Reading substitutions in a minibinder against an actinomycete exonuclease domain

An arginine on a target loop is the landmark of this site, with a methionine and a tyrosine on either side and helices nearby. The target is an exonuclease domain-containing protein from Actinomycetes, possibly just one domain of it, and the binder has 69 residues. Every structure here, and every rise, fall or tie in binding, is calculated rather than measured.

Target sequence: MTPICVVDTETDGLHQGRRIWEVAMIRRDDEGERERSFFVGLDMRYSDLKGLEIGRFFDRHPSGRKVSGKDPLPGLPPLCKHDAAREIMQFTFGAQLVGAVPSFDAEGLAGLLRSEGYLPAWKHRLRCVETLTSGFLRREVGGLRDCAEALGLDFPQDVQHTALGDARMALQIWDAVMTDGAQ

Starting binder: GVIEEHIYILDDDDDGRASIVVLFTVPADELEDRIEEKENAKDDGYNVRIQASKNDDGTYLVLVVYWPK

Computed backbone of the complex, before any changes:
Amino acid sequence: MTPICVVDTETDGLHQGRRIWEVAMIRRDDEGERERSFFVGLDMRYSDLKGLEIGRFFDRHPSGRKVSGKDPLPGLPPLCKHDAAREIMQFTFGAQLVGAVPSFDAEGLAGLLRSEGYLPAWKHRLRCVETLTSGFLRREVGGLRDCAEALGLDFPQDVQHTALGDARMALQIWDAVMTDGAQ
Amino acid sequence: GVIEEHIYILDDDDDGRASIVVLFTVPADELEDRIEEKENAKDDGYNVRIQASKNDDGTYLVLVVYWPK
Repeated sequence: MTPICVVDTETDGLHQGRRIWEVAMIRRDDEGERERSFFVGLDMRYSDLKGLEIGRFFDRHPSGRKVSGKDPLPGLPPLCKHDAAREIMQFTFGAQLVGAVPSFDAEGLAGLLRSEGYLPAWKHRLRCVETLTSGFLRREVGGLRDCAEALGLDFPQDVQHTALGDARMALQIWDAVMTDGAQ
Repeated sequence: GVIEEHIYILDDDDDGRASIVVLFTVPADELEDRIEEKENAKDDGYNVRIQASKNDDGTYLVLVVYWPK
């Protein structure tokens, strides 16, 4: 089978030079399916406040919790960019990138990889599950939540706008429109 | 007026000078004065960037970052 890697990232804004502070990846290939999620260290000097709020940075990221005066949550510390880049290469190599508007994630991931001496090695055709859903239903459907609703998939609010929660929903949508519904 | 102020020092300066991040919430009618206060508190030799976002209850979340020039 052609490998896929579902990706989702949380960033510190929509601006050029935006930085990723959370990555989720779900790879599916001939050896099976595996999943990886982690925080990345963030230099907040150039961050967009509204961007940080969308992903709940001040509640979820270890640095965001410290800045907010909150107790740390259980979990591993954020990866440095070098370690993050290595994980990204391992999960995305040779795969079709799948996601909600994956061009956004691909741009950020490529920037992180190049800054750490890697070249992106995923397949050139990106797979947007929002676009695939509209094609499958033969009508306009909005973003990830709208796609889930239109397909009858449960998408709890407490996992929305996390990299892993969004990546898992994107994979369910992929399966509904590309794997299970290919009739 | 509910004000929560948290100060966090980042150790990311080669010259031993820290960056400082301040996060607080302020009522709308105090926003301008608190921004001016944070601008005036900037040490010479530092940059400052201040951003504010309106919360659902009408208060503002304010992020202030100071870093060495």

That arginine is Arg45. The binder meets it with a loop and part of a four-stranded sheet, which also reaches the target's Leu49, Phe58 and Val67. Each mutant is compared with the parent, meaning the best design so far.

D13E lengthens an acidic binder loop residue, Asp13, that has no steady contact with the target. Computed binding goes up, and this mutant becomes the parent. Glu13 rests against the target's Cys80 and hydrogen bonds to the backbone of Lys81, while the binder's Asp15 gains a salt bridge to Arg45 and its His6 picks up Val67. The extra reach may help the loop settle onto the target.

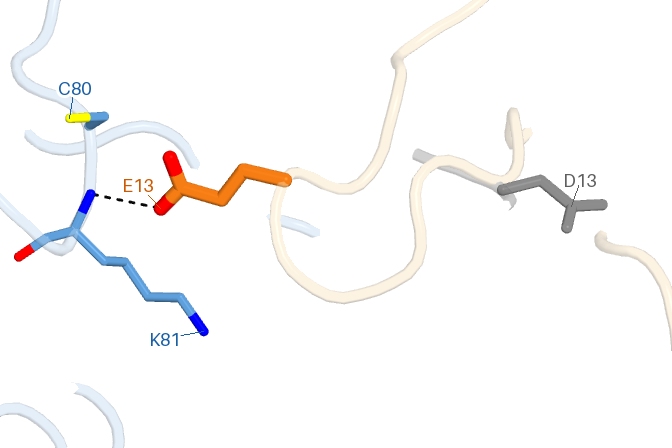
D13E near the target's Cys80 and Lys81, with the old binder overlaid on the new pose, the old side chain in gray, the new one in orange and target residues in blue. Dashes in these pictures mark polar contacts in a single prediction; the text counts only contacts that most of the models share.

H6N changes the binder's His6, on the first strand, which lies against the target's Val67, Ser68 and Gly69. Computed binding stays about level, so the parent stands. Asn6 keeps Val67 and Ser68 but lets go of Gly69, a contact that seems to matter little.

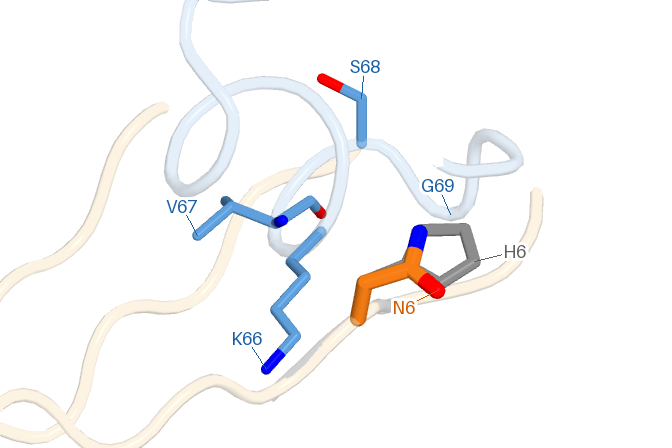
H6N beside the target's Lys66, Val67, Ser68 and Gly69.

On the fourth strand, L63F replaces the binder's Leu63, which nestles among the target's Met44, Leu49 and Phe58. There is no real change in computed binding, and leucine stays. The ring keeps those partners and adds Leu52. Elsewhere, the binder's Asp12 gains a salt bridge to the target's Arg19, and its Arg49 loses a hydrogen bond to the Tyr46 backbone. The patch apparently has room for a larger hydrophobe without rewarding it.

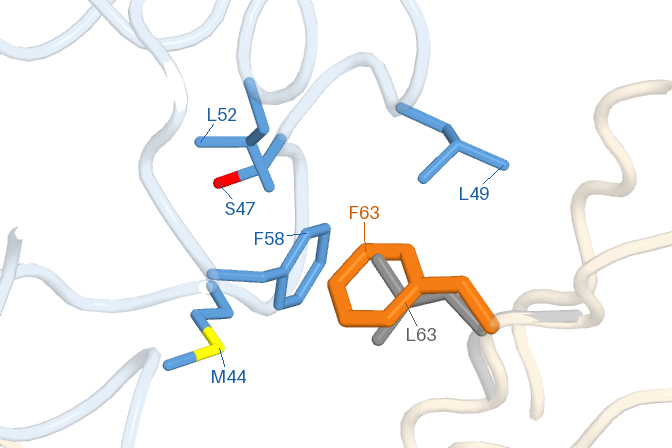
L63F among the target's Met44, Ser47, Leu49, Leu52 and Phe58.

L10P puts proline in the first strand, where the binder's Leu10 only grazes the target's Leu42, Met44 and Ser63. Computed binding holds steady, and the parent is kept. Pro10 has no lasting target contact, and the binder's His6 and Leu63 slip off Val67 and Phe58, respectively. Proline usually disturbs strands, but it seems tolerated here, and the leucine was probably contributing little.

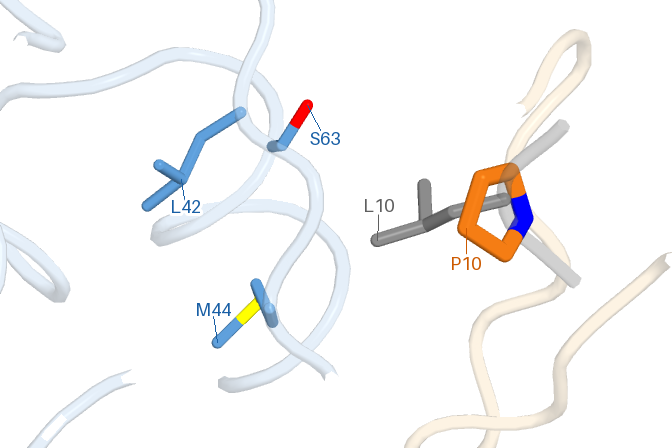
L10P near the target's Leu42, Met44 and Ser63.

W67Q swaps out the binder's Trp67, a fourth-strand residue lying against the target's Arg45 and Tyr46. Computed binding goes down, so tryptophan stays. Gln67 touches both residues and even hydrogen bonds to Tyr46, and the binder's Ser19 now meets Arg45. However, the Asp15 salt bridge disappears, as do the binder's His6 contact with Val67 and its Leu63 contact with Phe58. A broad aromatic face probably supports an arginine and a tyrosine better than a small amide can.

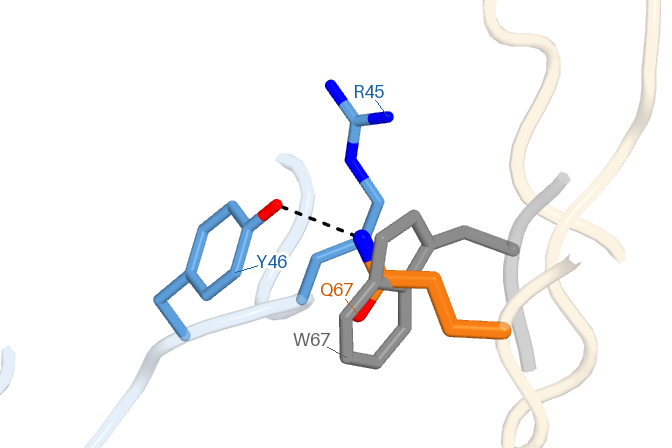
W67Q against the target's Arg45 and Tyr46.

H6S shrinks the binder histidine that touches the target's Val67, Ser68 and Gly69. The result is a tie in computed binding, and the parent carries on. Ser6 makes no consistent target contact at all. Together with the asparagine mutant, this suggests that the position adds little.

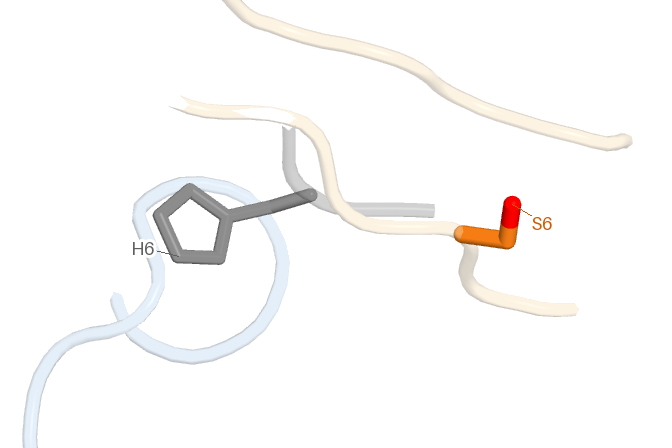
H6S, with the old binder overlaid on the new pose and no target residue near enough to draw.

D15E lengthens the binder's Asp15, the loop residue forming a salt bridge with the target's Arg45. Computed binding hardly moves, and aspartate is retained. Glu15 has the same charge but finds no steady partner, so the bridge looks dispensable.

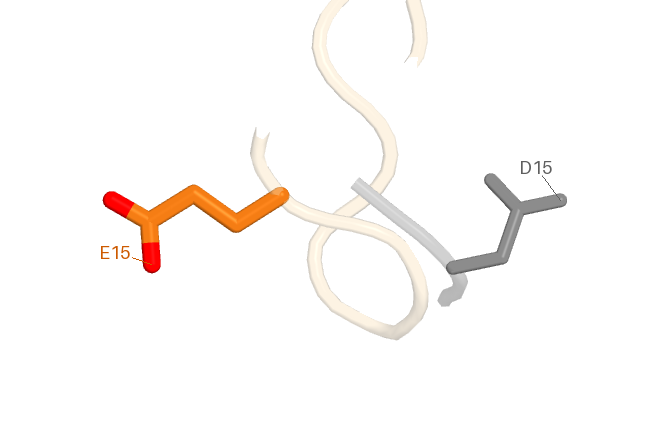
D15E, with the old binder overlaid on the new pose and no target residue within drawing range.

L23E brings an acid to the second strand, where the binder's Leu23 sits against the target's Phe58, Val67 and Ser68. Computed binding drops sharply, and the substitution is discarded. Glu23 holds on to Val67 alone. A carboxylate here likely gives up water without finding a compensating partner, and the hydrophobic contact with Phe58 is lost too.

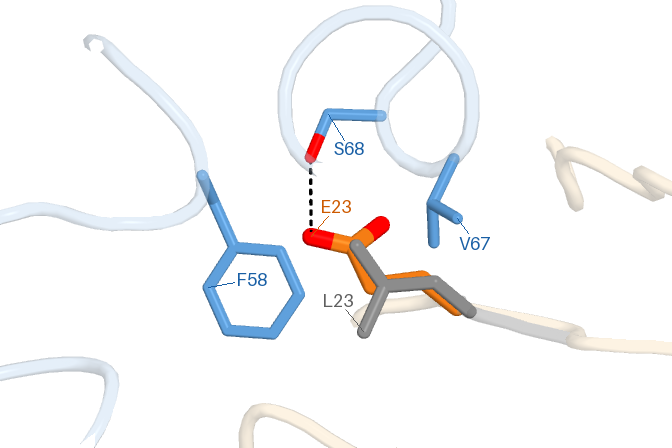
L23E facing the target's Phe58, Val67 and Ser68.

D15S removes the charge from the binder aspartate paired with the target's Arg45. Computed binding is essentially unchanged, as is the choice of parent. Ser15 merely brushes the arginine. Both replacements at this position give up the salt bridge at no clear cost, perhaps because water competes well for charges on a flexible loop.

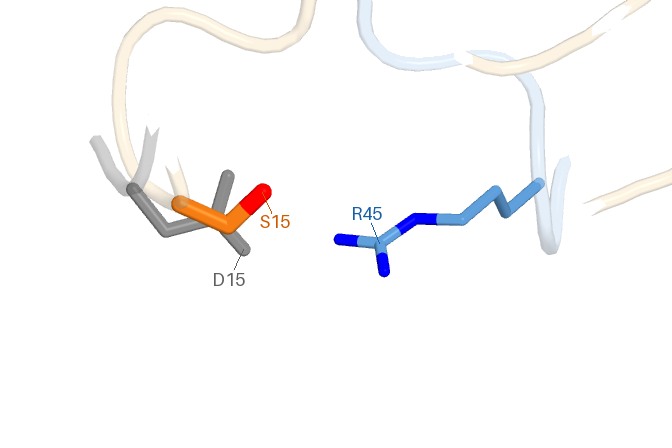
D15S near the target's Arg45.

Q51A trims the binder's Gln51, on the third strand, which hydrogen bonds to the backbone of the target's Ser47 and Leu49 and touches Asp48 and Leu49. Down goes computed binding, by a wide margin, so glutamine stays. Ala51 retains only the Leu49 contact. The binder's Leu61 also reaches that leucine, but its Val21 and Leu63 lose Met44, and its Arg49 loses the bond to Tyr46. The amide probably pins this stretch of target backbone and keeps neighboring contacts aligned.

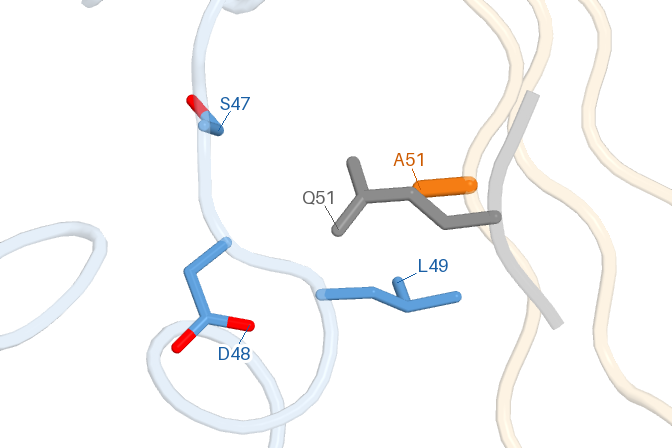
Q51A beside the target's Ser47, Asp48 and Leu49.

L63D places an acid where the binder's Leu63 meets the target's Met44, Leu49 and Phe58. Computed binding falls steeply, and the parent remains. The mutant cannot be placed reliably on the target, so its contacts are unknown. Since phenylalanine is tolerated, the likely problem is a short, charged side chain in a greasy patch.

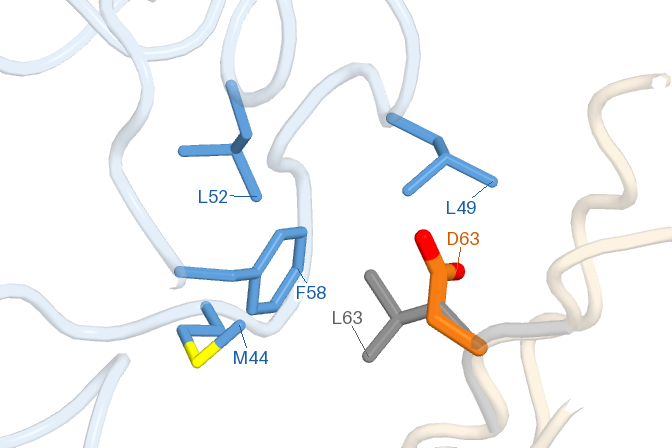
L63D, with the mutant overlaid on the parent's pose near the target's Met44, Leu49, Leu52 and Phe58.

L23W enlarges the binder leucine that contacts the target's Phe58, Val67 and Ser68. Computed binding comes out about even, and leucine is kept. Trp23 touches the same residues, although the binder's His6 loses Val67. Set beside the glutamate mutant, this suggests that hydrophobic character matters more here than exact size.

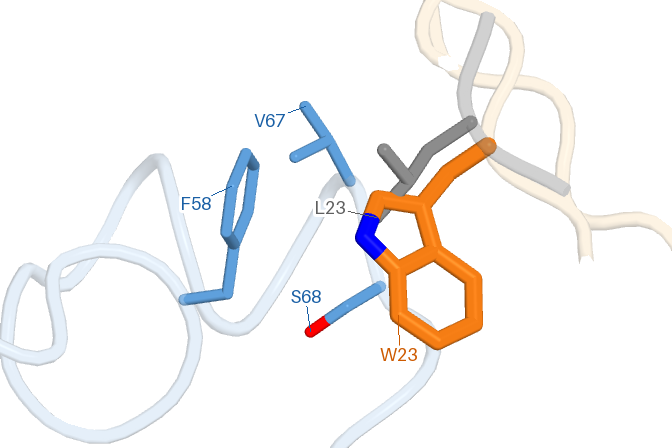
L23W against the target's Phe58, Val67 and Ser68.

S19Q extends the binder's Ser19, a second-strand residue just within reach of the target's Asp43 and Arg45. No clear shift in computed binding follows, so serine stays. Gln19 hydrogen bonds to Asp43 and the Met44 backbone and leans on Arg45, while the binder's His6 again loses Val67. The contacts do not explain why these new bonds bring no gain.

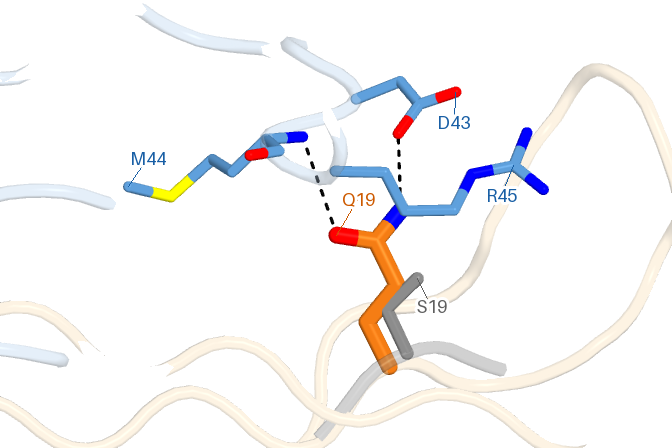
S19Q beside the target's Asp43, Met44 and Arg45.

R49L replaces the binder's Arg49, on the third strand, which hydrogen bonds to the backbone of the target's Arg45, Tyr46 and Ser47 and lies against Tyr46. Computed binding goes down heavily, and arginine is retained. The leucine still touches Tyr46, but its side chain cannot hydrogen bond. Arginine's ability to donate to several backbone carbonyls at once probably makes it an anchor.

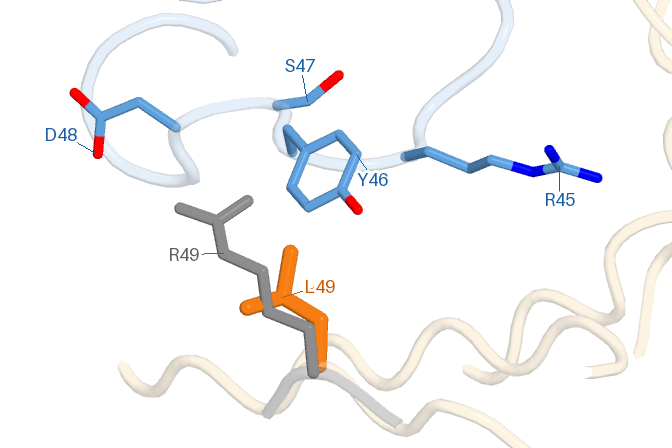
R49L beside the target's Arg45, Tyr46, Ser47 and Asp48.

L10K puts a long, basic side chain in place of the binder's Leu10, which lightly touches the target's Leu42, Met44 and Ser63. Computed binding rises, making this mutant the parent. Lys10 hydrogen bonds to the Leu42 backbone and lies along Met44. The binder's Glu13 now contacts Arg45 and Asp43, despite sharing the latter's charge, while its His6 and Leu63 lose Val67 and Phe58, respectively. Lysine probably suits the spot because its hydrocarbon stem covers the methionine while its amine reaches a carbonyl, which neither leucine nor proline can offer.

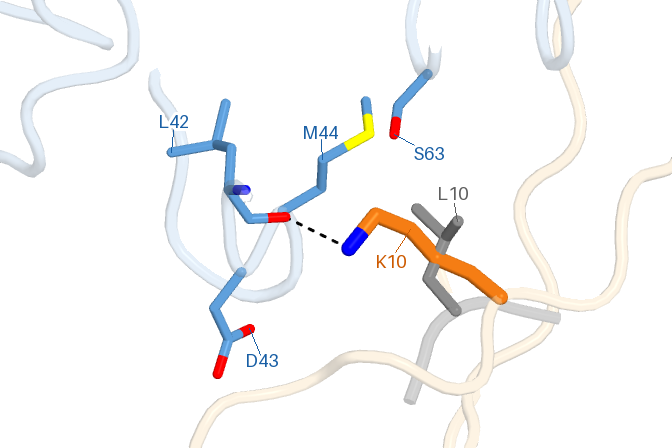
L10K near the target's Leu42, Asp43, Met44 and Ser63.

The best design overall carries D13E and L10K. Its computed binding is far above that of the starting binder, and its interface is predicted with confidence. In this model the binder's Asp14 also forms salt bridges with the target's Arg19 and Lys81, though no mutant tests them.

Final binder: GVIEEHIYIKDDEDDGRASIVVLFTVPADELEDRIEEKENAKDDGYNVRIQASKNDDGTYLVLVVYWPK

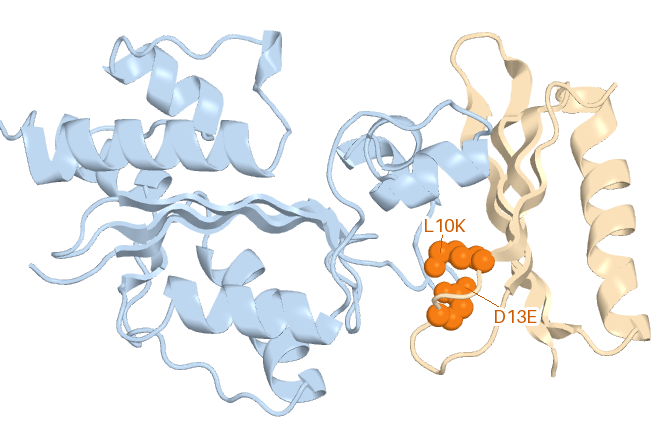
The whole final complex, with the target in pale blue, the binder in pale orange and the side chains that differ from the start as orange spheres.

For this target, the predictions favor hydrogen bonds to the backbone from Leu42 to Leu49, supplied by the binder's Arg49, Gln51 and Lys10. They favor hydrophobic side chains at binder positions 23 and 63, facing the target's Phe58 and Val67 and its Met44 and Leu49, with leucine doing as well as the larger rings tried. Tryptophan is preferred over glutamine at binder position 67, against Arg45 and Tyr46, and glutamate over aspartate at position 13. Binder positions 6, 15 and 19 appear forgiving. The things to avoid, by these predictions, are acids on the hydrophobic patches, losing the aromatic face at position 67, and stripping the hydrogen-bonding groups from binder positions 49 and 51.